# Side-chain substitutions in a minibinder designed against TsaE

Target, the bacterial tRNA threonylcarbamoyladenosine biosynthesis protein TsaE: MTPFPRQHILPDEAGTMRLGAALAKGARGGDVLCLYGDLGAGKSVLARAYIRALCGADTEVPSPTFTLMQYYEAPKFDIIHADLYRLETLEEIIEIGLEERFDDALTLIEWPQRLGALLPAARLDISLTIDNDGSRLVRLVPHGQSWEGRCEHQ

Starting minibinder, 94 residues: MKKKPKVKTTVIEFPKDPDEYTIEEVREALEEFAEENDIKLLSLKIKKIKLKDPEDGKKKDRYLIILKYKDKNGKIKVLDPEKNGLAKVFGLDR

The site centered on the target strand from Leu68 to Glu73 and the loop before it, which included Phe66. Nearby lay a second target loop, Tyr85 to Glu88, and a helix bearing Glu95 and Ile96. The binder's first strand paired with the target backbone, while its other strands and loops covered the flanks.

All structures were modelled, so every effect on binding described here is a prediction, not a measurement. Each mutant was compared with the parent sequence, the best design up to that point.

## 1. Lys3Tyr + Val11Leu

Binder Lys3, near the N terminus, grazed target Glu73, Ala74 and Pro75. Val11, in the first strand, packed against target Leu68, Met69 and Ile96. The mutant scored below the parent sequence and was discarded. Tyr3 only brushed target Glu73. Leu11 kept valine's contacts, but binder Leu64 lost target Leu68, perhaps through crowding.

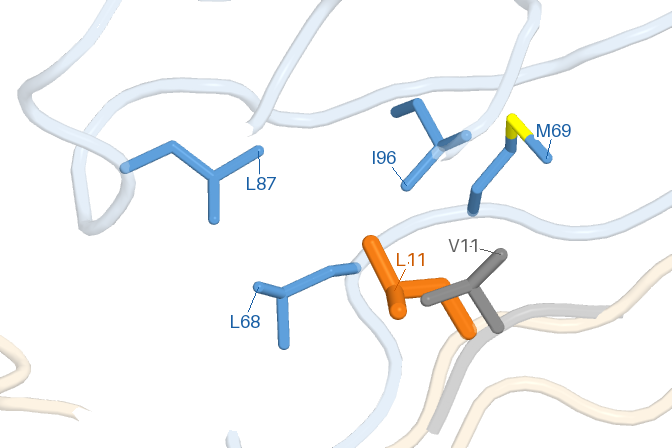
Val11Leu beside target Leu68, Met69, Leu87 and Ile96, with the old side chain gray, the new one orange and target residues blue. Here and below, any dashes link polar atoms that lie close in one sampled model; some don't hold up in repeat predictions, and the text doesn't count them.

## 2. Lys6Gln + Thr10Gln

Binder Lys6, just before the first strand, formed a salt bridge with target Asp78; Thr10, within that strand, hydrogen-bonded to target Gln70. The calculation strongly disfavored this pair. Gln10 preserved the hydrogen bond, but Gln6 merely rested against target Glu73, and the backbone of binder Leu79 lost its bond to target Gln70. Either lost polar interaction could have contributed.

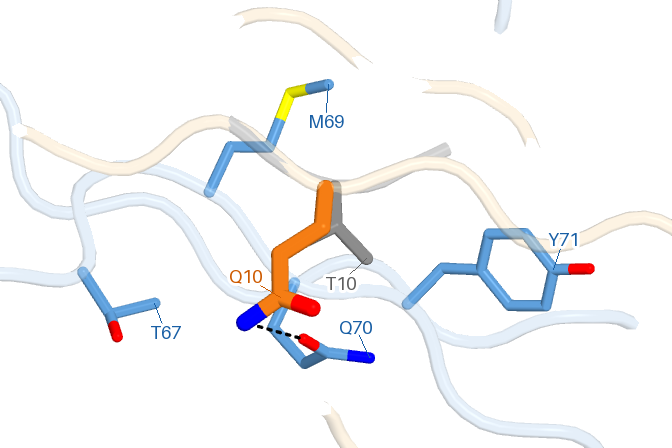
Thr10Gln with target Thr67, Met69, Gln70 and Tyr71.

## 3. Ile12Leu + Pro54Arg

In the binder's first strand, Ile12 lay against target Thr67, while Pro54, in a loop, touched target Arg86. The modelled interface improved, and this mutant became the parent sequence. Leu12 kept the same partner. Arg54 packed against target Tyr85 and formed a salt bridge with Asp83, a plausible source of the gain. Binder Ile66 also reached target Ile96, and binder Arg62 no longer sat near the like-charged target Arg86.

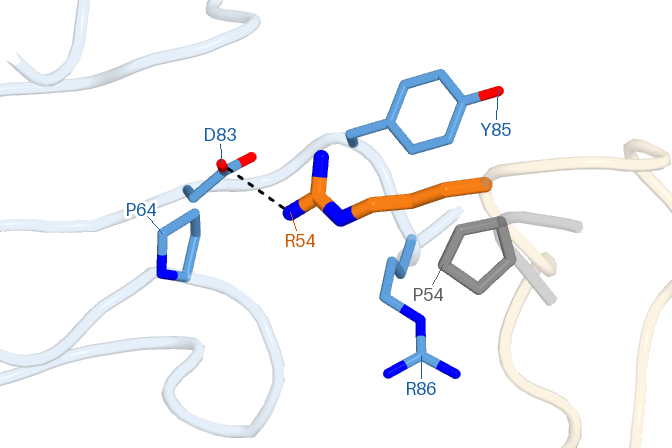
Pro54Arg among target Pro64, Asp83, Tyr85 and Arg86.

## 4. Pro15Gln + Lys83Leu

Both substitutions fell in binder loops, where Pro15 rested on target Phe66 and Lys83 formed a salt bridge with target Glu60. The mutant was expected to be a much weaker binder. Gln15 still touched target Phe66, but Leu83 scarcely reached Glu60. Binder Glu13 lost its packing on target Phe66, and binder Lys47 its salt bridge to target Glu95. Removing the rigid proline may have loosened the end of the first strand.

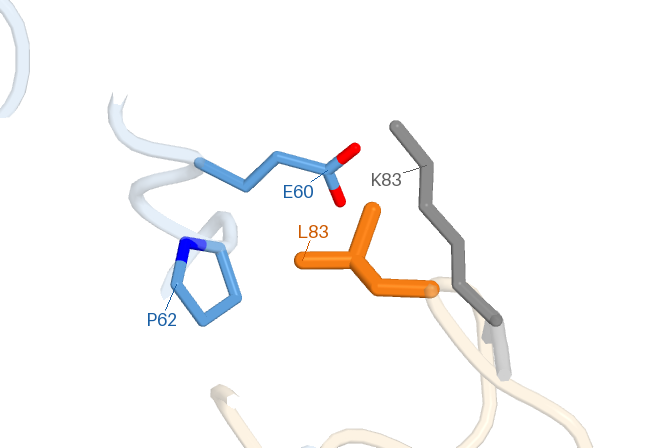
Lys83Leu near target Glu60 and Pro62.

## 5. Leu12Tyr + Arg54Phe

Binder Leu12 contacted target Thr67, and Arg54 engaged target Asp83 and Tyr85. With both replaced by aromatic residues, the modelled interface deteriorated. Tyr12 only skimmed the target. Phe54 packed broadly against target Leu39, Pro64, Thr65, Tyr85 and Arg86, but offered Asp83 no polar partner. The extra packing apparently failed to offset the losses, which included binder Leu79's backbone bond to target Gln70.

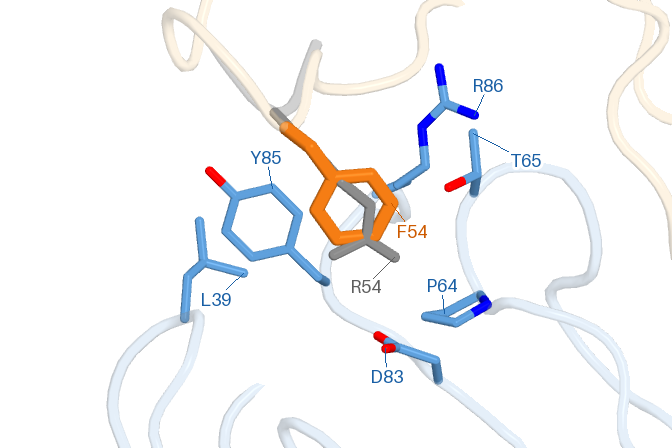
Arg54Phe surrounded by target Leu39, Pro64, Thr65, Asp83, Tyr85 and Arg86.

## 6. Lys52Arg + Arg54Tyr

Lys52, in the binder's second strand, packed against target Tyr85 and made backbone hydrogen bonds with Arg86; Arg54 paired with target Asp83. The mutant scored level with the parent sequence, which was retained. Arg52 added a salt bridge to target Glu88. Unlike phenylalanine, Tyr54 hydrogen-bonded to target Asp83, suggesting that a neutral donor could serve there.

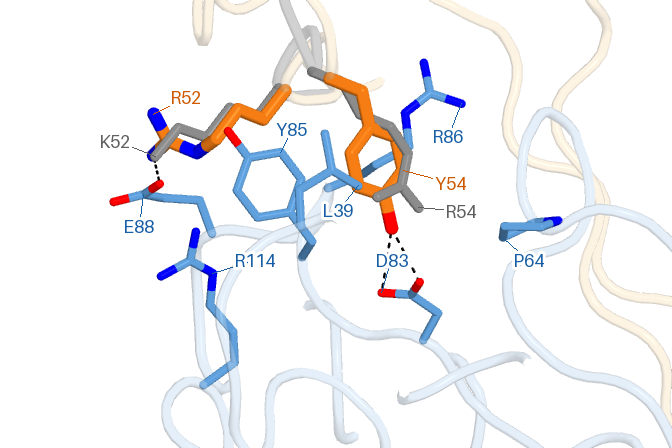
Lys52Arg + Arg54Tyr with target Leu39, Pro64, Asp83, Tyr85, Arg86, Glu88 and Arg114.

## 7. Glu13Met + Lys52Arg

Binder Glu13, in the first strand, contacted target Phe66 and formed a salt bridge with Arg86, against which binder Lys52 also lay. The calculation favored this mutant, and it became the parent sequence. Met13 kept the backbone bond to target Phe66 and packed against both Phe66 and Arg86, while Arg52 again reached target Glu88. Methionine's flexible, nonpolar chain may have suited that surface, although neither substitution was tested alone. The gain came despite binder Lys83 losing its salt bridge to target Glu60.

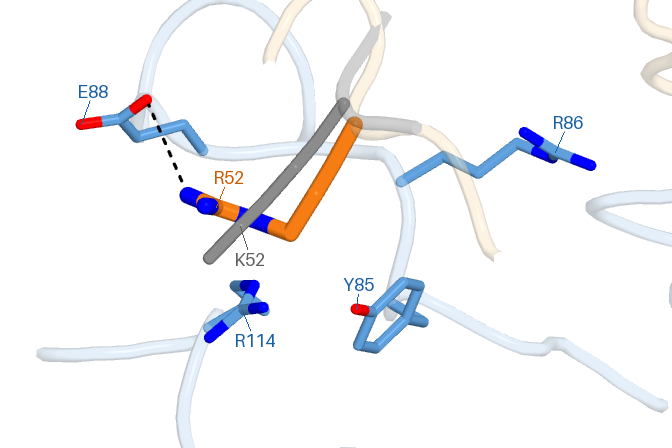
Lys52Arg beside target Tyr85, Arg86, Glu88 and Arg114.

## 8. Glu31Arg + Asp80Asn

Glu31, on the binder helix, had no lasting target contact. Binder Asp80, in a loop, touched target Pro62 and the like-charged Glu60. Predicted binding was essentially unchanged, and neither substitution was kept. Arg31 stayed clear of the target, while Asn80 hydrogen-bonded to target Glu60. Any benefit may have been offset by binder Arg54 losing a hydrogen bond to the backbone of target Pro64.

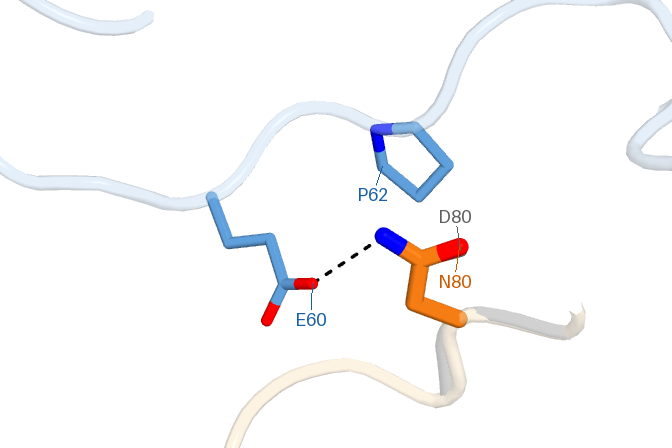
Asp80Asn next to target Glu60 and Pro62.

## 9. Lys59Leu + Asp80Asn

Lys59, in the binder's third strand, formed a salt bridge with target Glu88, and Asp80 lay beside target Glu60. The calculation preferred neither sequence, so the parent stood. Asn80 repeated its hydrogen bond, and Leu59 kept only packing against target Glu88. The lysine's charge may have been dispensable because binder Arg52 paired with the same glutamate.

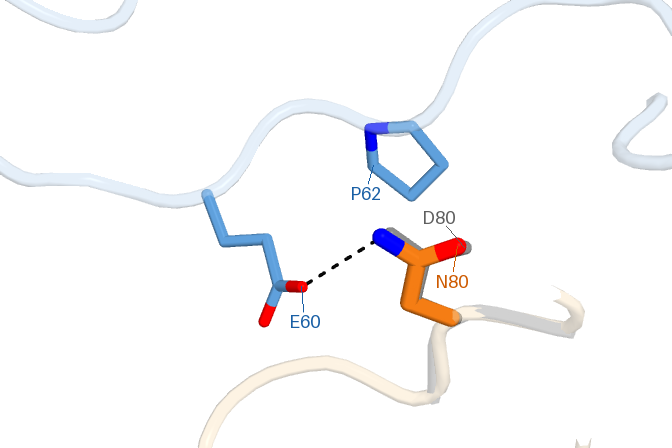
Asp80Asn with target Glu60 and Pro62.

## 10. Leu30Ile + Glu55Lys

Neither Leu30, in the binder helix, nor Glu55, in a binder loop, contacted the target persistently. The mutant scored about the same and was set aside. The new side chains also remained off the interface, which probably explained the result, although binder Arg54 again lost its bond to target Pro64.

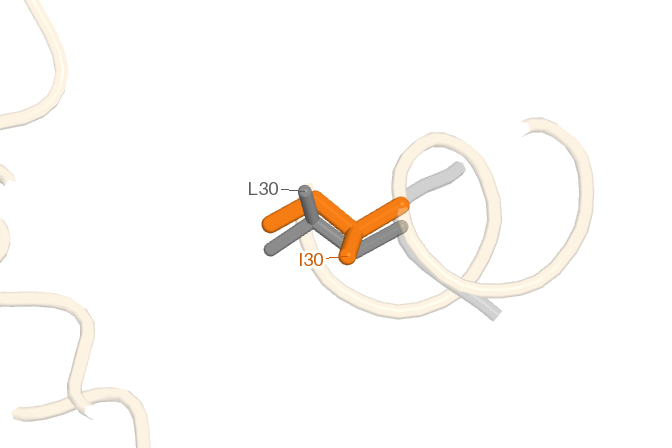
Leu30Ile, with no target residue close enough to be drawn.

## 11. Lys2Arg + Thr10Leu

Binder Lys2, at the N terminus, had no stable partner, whereas Thr10 hydrogen-bonded to target Gln70. The modelled interface held steady, leaving the parent sequence in place. Arg2 found no partner either, and Leu10 simply packed against target Gln70. The threonine's hydrogen bond therefore seemed replaceable.

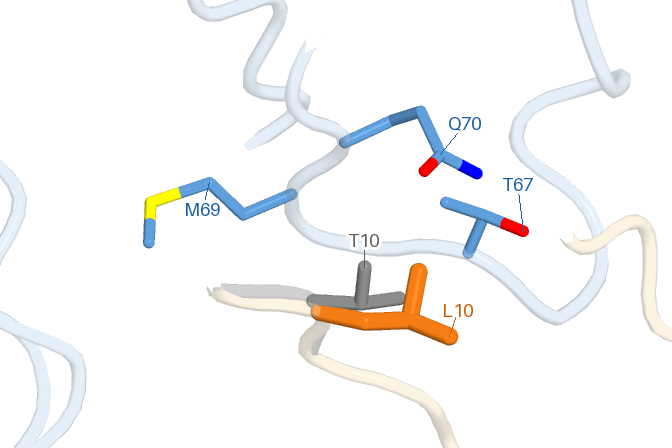
Thr10Leu alongside target Thr67, Met69 and Gln70.

## 12. Arg52Gln + Arg54Lys

Binder Arg52 paired with target Glu88 but sat near the positive Arg114; binder Arg54 paired with target Asp83. Expected binding was comparable, and the arginines were retained. Gln52 traded its salt bridge for a hydrogen bond to target Arg114, while Lys54 preserved the link to target Asp83. Binder Lys83 also regained its salt bridge to target Glu60. These exchanges appeared to balance.

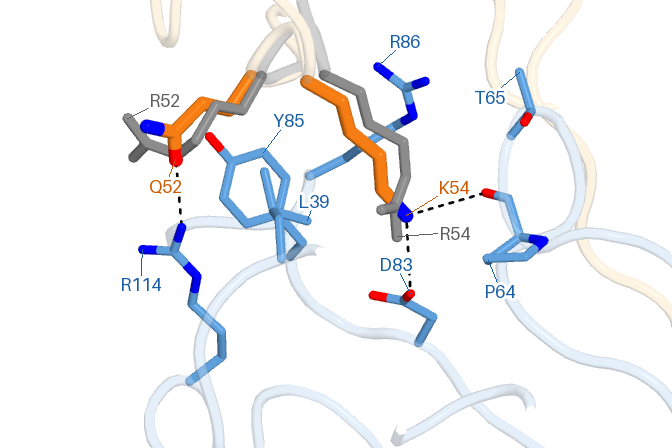
Arg52Gln + Arg54Lys amid target Leu39, Pro64, Thr65, Asp83, Tyr85, Arg86 and Arg114.

## 13. Leu12Phe + Lys47Glu

Binder Leu12 touched target Thr67, and Lys47, in the second strand, formed a salt bridge with target Glu95. The mutant scored on a par with the parent sequence and was not adopted. Phe12 made only glancing contact, and Glu47 faced a like charge, although binder Lys83 recovered its salt bridge to target Glu60. The contacts did not readily explain this tolerance.

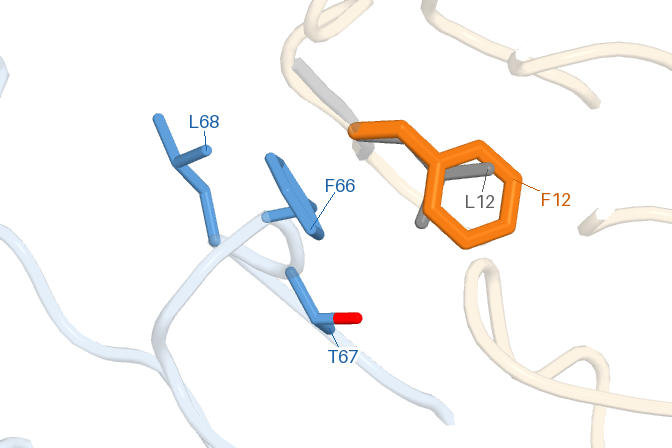
Leu12Phe near target Phe66, Thr67 and Leu68.

## 14. Arg52Glu + Asp80Asn

Binder Arg52 lay between target Glu88 and Arg114, packing against Tyr85 and Arg86, while binder Asp80 adjoined target Glu60. This mutant was expected to be a weaker binder. Glu52 gained a salt bridge to target Arg114, but brought negative charge near Glu88 and stopped packing against Arg86. Because Asn80, again bonded to target Glu60, had been tolerated in earlier mutants, Glu52 was the likelier cause.

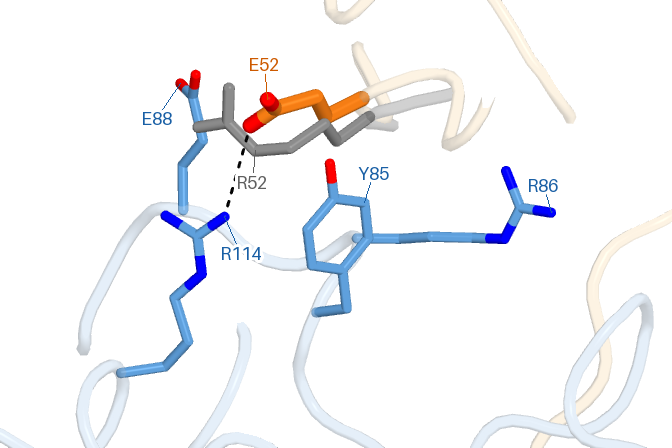
Arg52Glu with target Tyr85, Arg86, Glu88 and Arg114.

## 15. Val11Phe + Asp80Lys

Binder Val11 nestled against target Leu68, Met69 and Ile96, and Asp80 against target Glu60 and Pro62. The modelled interface deteriorated sharply. Lys80 formed no salt bridge with target Glu60. Phe11 kept its backbone bonds but lost packing against target Leu68, while binder Thr9 shifted from target Met69 to Tyr71. The bulky ring probably displaced the strand, though Lys80 may have contributed.

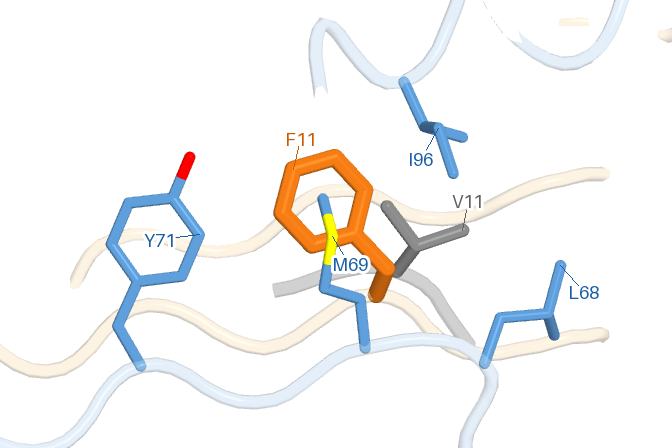
Val11Phe against target Leu68, Met69, Tyr71 and Ile96.

## The resulting design

The best design was mutant 7, which carried Ile12Leu + Glu13Met + Lys52Arg + Pro54Arg. It scored far above the starting sequence, and its interface was predicted with confidence.

Final sequence: MKKKPKVKTTVLMFPKDPDEYTIEEVREALEEFAEENDIKLLSLKIKKIKLRDREDGKKKDRYLIILKYKDKNGKIKVLDPEKNGLAKVFGLDR

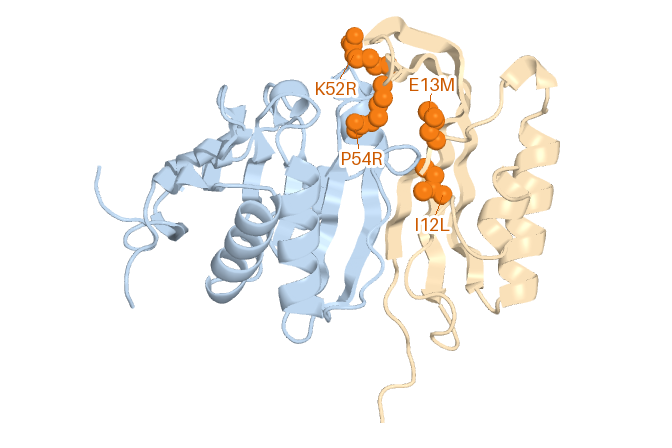
The final complex, with the target pale blue, the binder pale orange and side chains that differ from the start shown as orange spheres.

## What TsaE wants from a binder

The predictions favored a binder strand paired, through positions 11 and 13, with the backbone of target Phe66, Leu68 and Met69. Compact valine suited position 11, since both mutants with larger residues there fared worse. Leucine at 12 and methionine at 13 accompanied gains, while binder Pro15, Pro81, Glu82 and Leu92 helped cover target Phe66.

On the flank, the calculations favored a side chain at binder position 54 able to bond with target Asp83: arginine, with lysine and tyrosine tolerated. Position 52 held the backbone of target Arg86 and accepted arginine, lysine or glutamine.

The predictions argued against bulk at binder position 11, negative charge at 52 and a purely nonpolar ring at 54. They also favored keeping binder Lys6, Pro15 and Lys83, whose replacement accompanied large losses. Because substitutions were always made in pairs, these assignments to single positions remained inferences.